A binder for the phosphopantetheine attachment site from Micromonospora echinofusca faces a mixed surface: exposed hydrophobic side chains lie beside small polar groups and acidic residues. Covering the greasy parts sheds water favorably, but burying a charge without a partner is costly. Here a nanobody is mutated step by step, with each variant compared against the baseline, the best design so far. All structures and changes in binding are computed, not measured.

Target: MDDEEVLNALLTTARSVFDIGSLTPEDDLFALGATSVDAVRLVSALEADHGLILDMEVVFESGNFAEMAGKIVPAA

Starting nanobody: QVQLQESGGGLVQAGGSLRLSCAASEHIDDNGDLGWFRQAPGKEREFVAAIFLLIDSAYYADSVKGRFTISRDNAKRTQYLQMSSLKPEDTAVYYCAANRRFGRLKKPETYNYWGQGTQVTVSS

Residues are numbered sequentially along each chain, not by an antibody scheme, and mutations are always in the binder.

## Variant 1: G103→Y

As far as predicted binding goes, G103→Y is neutral. This CDR3 glycine only grazes target F30 and F60, and tyrosine does no more, so the ring seems to fit without adding useful contact. G103 stays.

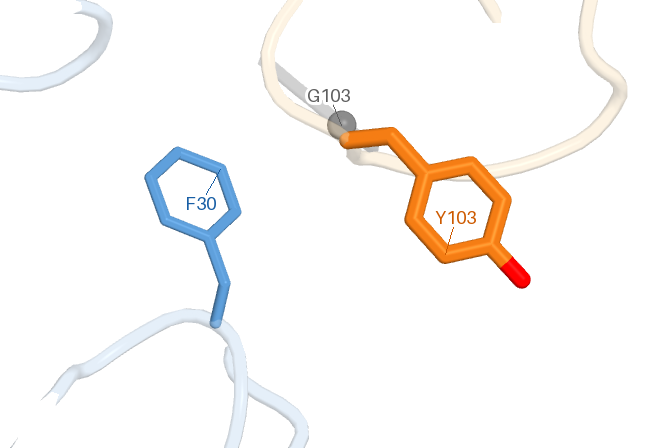
G103→Y near target F30, with the old side chain gray, the new one orange and target residues blue. Dashes in these pictures mark polar contacts in a single prediction; the discussion ignores those that don't recur across predictions.

## Variant 2: G103→M/R104→Y

In this binder, G103→M/R104→Y is predicted to reduce binding sharply. M103 remains peripheral. In CDR3, R104 forms a salt bridge with target D28, rests on F30 and hydrogen-bonds to the S62 backbone. Tyrosine touches more of the target but has only a hydrogen bond to offer D28. The lost charge pair is a plausible cause, though neither mutation is tested alone. Both are dropped.

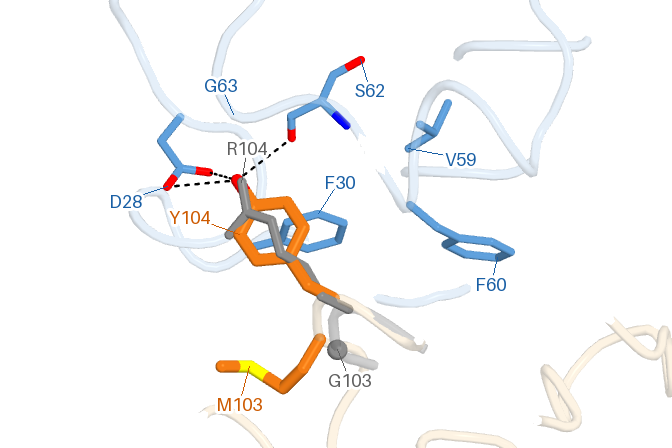
G103→M/R104→Y with target D28, F30, V59, F60, S62 and G63.

## Variant 3: I55→L

The I55→L mutation boosts predicted affinity and joins the baseline. In CDR2, isoleucine barely reaches target V40 and M56, whereas leucine settles against V40. Branching one carbon farther from the backbone probably suits that reach. The gain comes even though binder F102 loses contact with target L29.

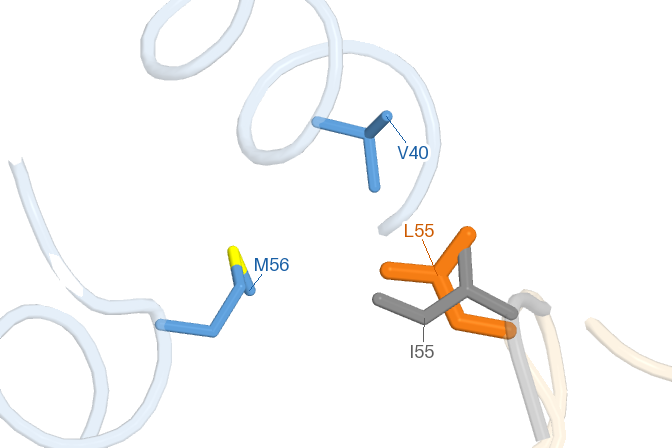
I55→L beside target V40 and M56.

## Variant 4: F52→W/G103→A

The F52→W/G103→A variant's affinity is estimated to be far below the baseline's, and it is set aside. F52 in CDR2 nestles among target S36, V40, M56 and F60. Tryptophan may be too bulky there, but the variant has no reliable binding pose, and alanine could contribute too.

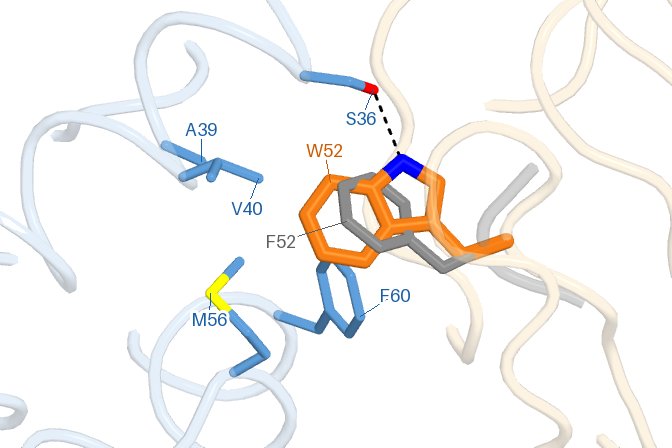
F52→W among target S36, A39, V40, M56 and F60.

## Variant 5: L55→S/K106→R

For predicted binding, L55→S/K106→R is strongly detrimental. Serine gives up leucine's contact with target V40. In CDR3, arginine preserves lysine's salt bridges to target E57 and E61, while its packing shifts from E57 to E61. With the charge pairs intact, the missing hydrophobic contact looks the likelier culprit. Neither mutation is kept.

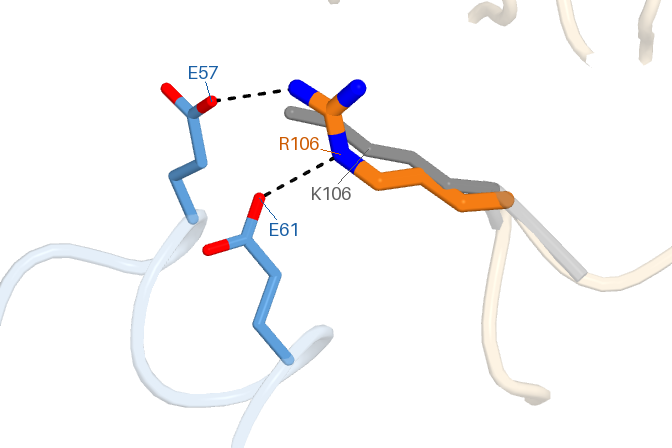
K106→R facing target E57 and E61.

## Variant 6: F102→H/G103→Y

Here F102→H/G103→Y greatly reduces predicted binding and is discarded. F102 in CDR3 lies against target F30, T35, S36, A39 and F60, but the variant cannot be placed with confidence. Since G103→Y was neutral earlier, suspicion falls on histidine, a smaller and more polar ring in a largely nonpolar setting.

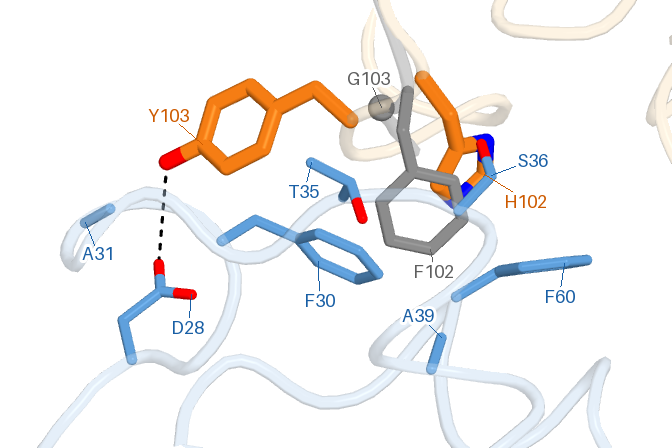
F102→H/G103→Y with target D28, F30, A31, T35, S36, A39 and F60.

## Variant 7: L54→P

The L54→P mutation compromises predicted affinity, so leucine stays. Both residues touch target S36, V37 and V40 from CDR2. Elsewhere, binder N31 gains contact with target T35 and hydrogen bonds to S36, while binder R104 leaves target F30. These shifts don't clearly explain the loss, though proline may constrain the loop unfavorably.

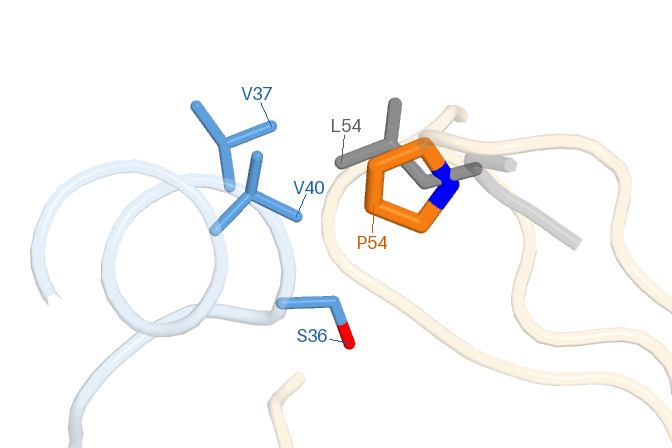
L54→P against target S36, V37 and V40.

## Variant 8: L54→M/N99→S/K107→R

The L54→M/N99→S/K107→R variant is estimated to bind more tightly than the baseline and replaces it. Methionine covers target S36, V37 and V40 as leucine did, and CDR3 positions 99 and 107 make no lasting target contact before or after. Binder N31 gains a backbone hydrogen bond with target S36, but so did the weaker proline variant. Flexible methionine may fit better, although no single mutation can take the credit.

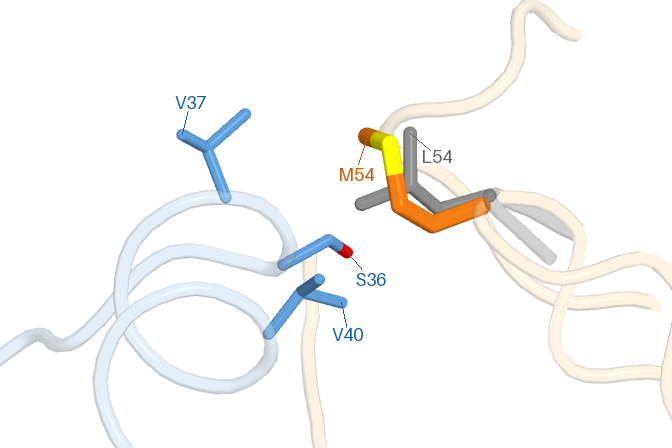
L54→M against target S36, V37 and V40.

## Variant 9: N31→Y/Y59→E

In terms of predicted binding, N31→Y/Y59→E is highly detrimental and is not adopted. N31 in CDR1 has its backbone hydrogen bond with target S36, and Y59 in CDR2 leans on target E57 and F60. Glutamate would remove a ring and bring negative charge near E57. Without a trustworthy pose, that remains a guess, and Y31 may also matter.

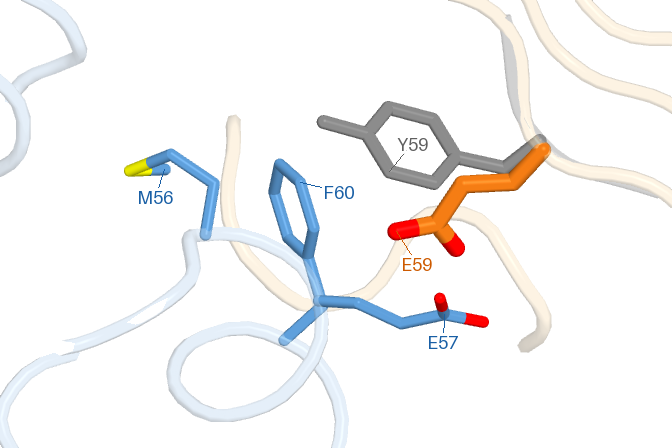
Y59→E, overlaid on the earlier design's pose, with target M56, E57 and F60.

## Variant 10: Y59→N/F102→M/K106→L

In this nanobody, Y59→N/F102→M/K106→L cuts predicted binding steeply, and no dependable pose emerges. By now F102 also reaches target L29, A34 and M56. The variant removes that ring, the Y59 ring and the charge paired with target E57 and E61, so any of these losses could be responsible. The baseline stands.

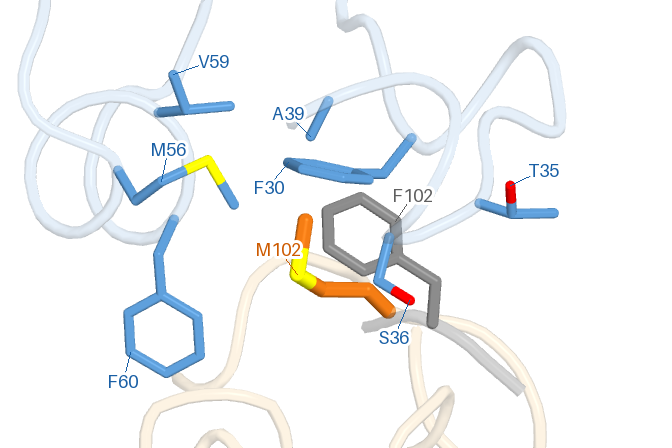
F102→M with target F30, T35, S36, A39, M56, V59 and F60.

## Variant 11: F102→N/R104→P

The F102→N/R104→P pair severely compromises predicted affinity and is dropped. Its pose is uncertain, but asparagine is a small, polar substitute for the broadly packed ring, and proline cannot form a salt bridge with target D28.

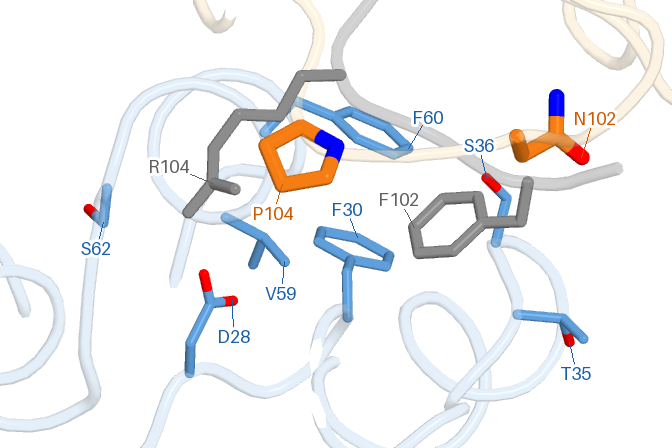
F102→N/R104→P with target D28, F30, T35, S36, V59, F60 and S62.

## Variant 12: F52→S/F102→S/R104→S

The F52→S/F102→S/R104→S variant's estimated affinity is far lower than the baseline's. S52 only brushes target S36. S102 hydrogen-bonds to that serine but packs against just target F30 and T35, and S104 keeps the bond to the target's S62 backbone while losing D28 and F30. The pose shifts, bringing new contacts from binder L55 and L105 to target F60. These apparently cannot replace two rings and a salt bridge, and none of the serines is kept.

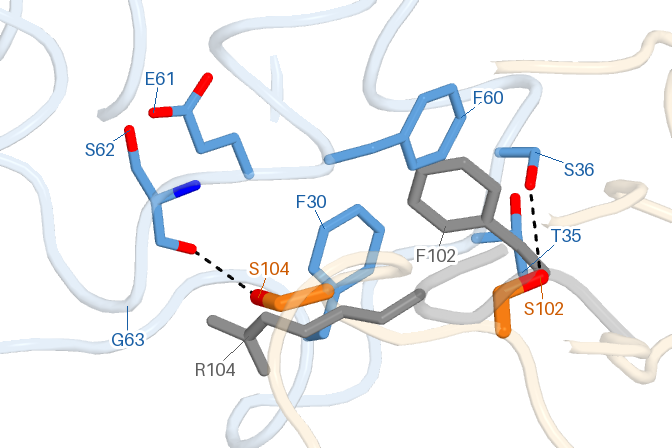
F102→S/R104→S with target F30, T35, S36, F60, E61, S62 and G63.

## Variant 13: D33→I/G103→V

As far as modelled binding goes, D33→I/G103→V is beneficial, and both enter the baseline. D33 in CDR1 has no stable target contact, whereas isoleucine packs against target F60. V103, like glycine, only skims target F30 and F60. Trading an acid for a hydrophobic contact on this acidic target is an appealing explanation, but valine's share is not separated out.

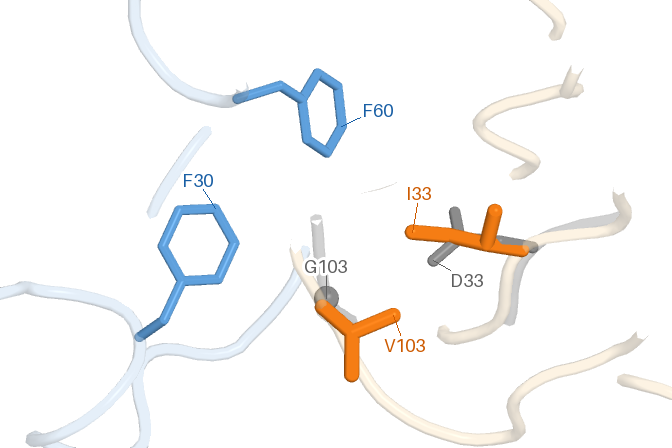
D33→I/G103→V near target F30 and F60.

## Variant 14: F102→R/L105→V

In this binder, F102→R/L105→V is expected to weaken binding greatly, and the baseline is retained. No credible pose is found. Arginine would put a charge into the ring's mostly nonpolar seat, while valine shortens a CDR3 side chain that rests on target F60.

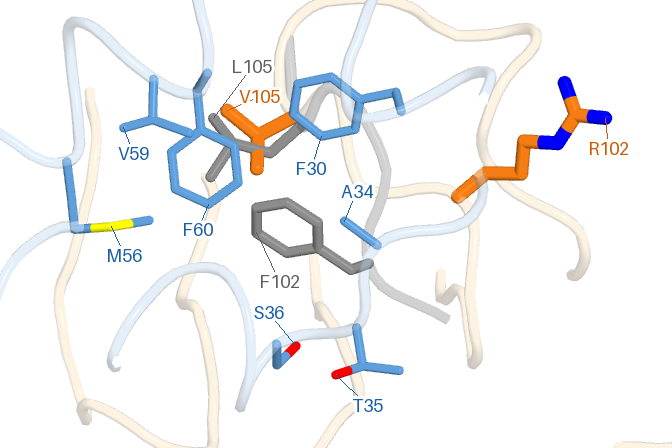
F102→R/L105→V, overlaid on the earlier design's pose, with target F30, A34, T35, S36, M56, V59 and F60.

## Variant 15: D30→I

The D30→I mutation leaves predicted affinity about the same and is not carried forward. This CDR1 aspartate hardly touches target S36, and isoleucine finds no steady partner. Swapping an acid for a hydrophobe seems to achieve little where the target is out of reach.

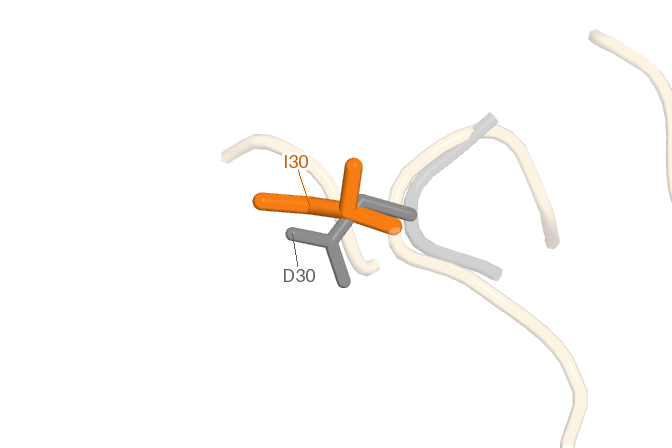
D30→I, with no target residue close enough to be drawn.

## Variant 16: F52→S/F102→Q

The F52→S/F102→Q variant's affinity is estimated to fall far short of the baseline's, and it is discarded. Both phenylalanines normally contact target S36, M56 and F60. Polar replacements probably cover this patch poorly, though there is no convincing pose to inspect.

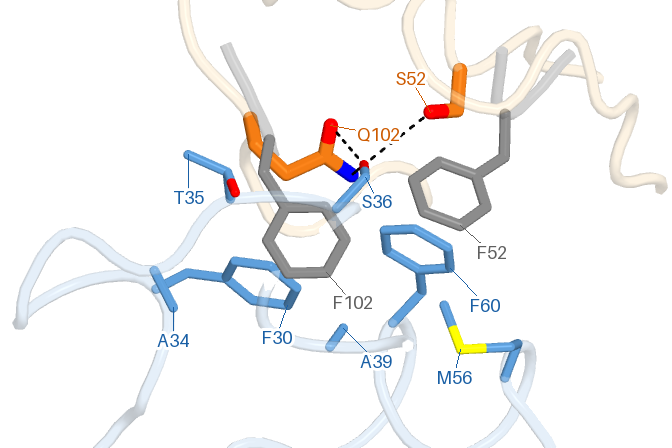
F52→S/F102→Q with target F30, A34, T35, S36, A39, M56 and F60.

## Variant 17: F52→D

For computed binding, F52→D is very detrimental, so F52 stays. Aspartate hydrogen-bonds to target S36 but abandons V40, M56 and F60. Binder I33 also loses target F60, and binder M54 loses target V40, despite some new contacts elsewhere. This lone mutation suggests that the ring both covers the hydrophobic patch and helps seat its neighbors.

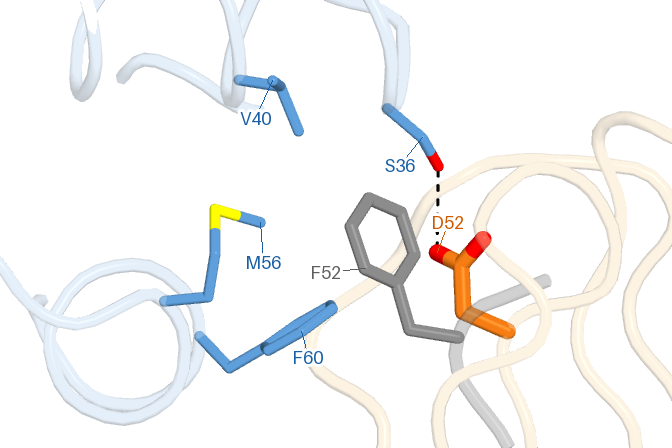
F52→D among target S36, V40, M56 and F60.

## Variant 18: L55→A

Here L55→A reduces predicted binding sharply, and leucine is retained. Alanine is nonpolar but, like serine, loses contact with target V40. Together with the isoleucine comparison, this suggests that position 55 needs length and shape as well as hydrophobicity.

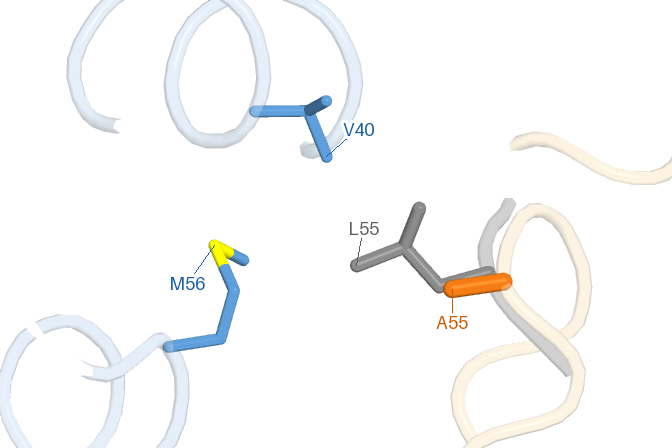
L55→A beside target V40 and M56.

## What this target wants

The best design is variant 13, which carries D33→I/L54→M/I55→L/N99→S/G103→V/K107→R. It is predicted to bind far better than the starting nanobody, with a confidently modelled interface.

Final nanobody: QVQLQESGGGLVQAGGSLRLSCAASEHIDDNGILGWFRQAPGKEREFVAAIFLMLDSAYYADSVKGRFTISRDNAKRTQYLQMSSLKPEDTAVYYCAASRRFVRLKRPETYNYWGQGTQVTVSS

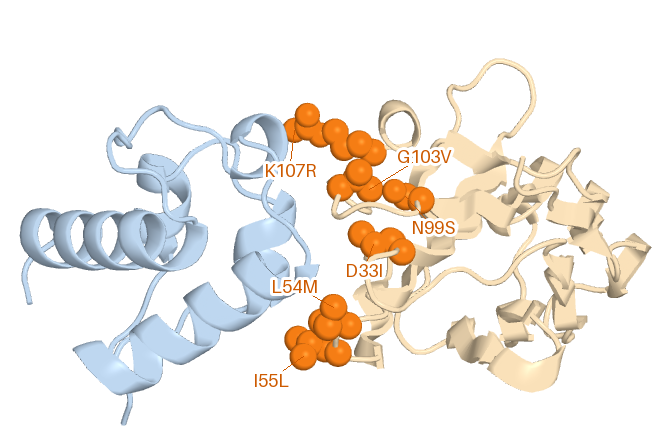
The final complex, with the target pale blue, the binder pale orange and side chains that differ from the start as orange spheres.

The predictions favor phenylalanine at binder positions 52 and 102, covering the target surface around F30, V40, M56 and F60. Every variant replacing either fares far worse, although only F52 is mutated alone. Around these rings, they favor hydrophobic side chains with enough reach: binder M54 over target S36, V37 and V40, binder L55 on target V40, and binder I33, Y59 and L105 on target F60. At the acidic rim, the favored designs keep positive charges, with binder R104 paired to target D28 and binder K106 to target E57 and E61.

The predictions argue against small or polar replacements in the hydrophobic center, even ones that add a hydrogen bond, and against proline at binder position 54 or a short side chain at 55. Extra hydrophobic bulk that scarcely meets the target, as with I30 or Y103 in the binder, brings no predicted gain.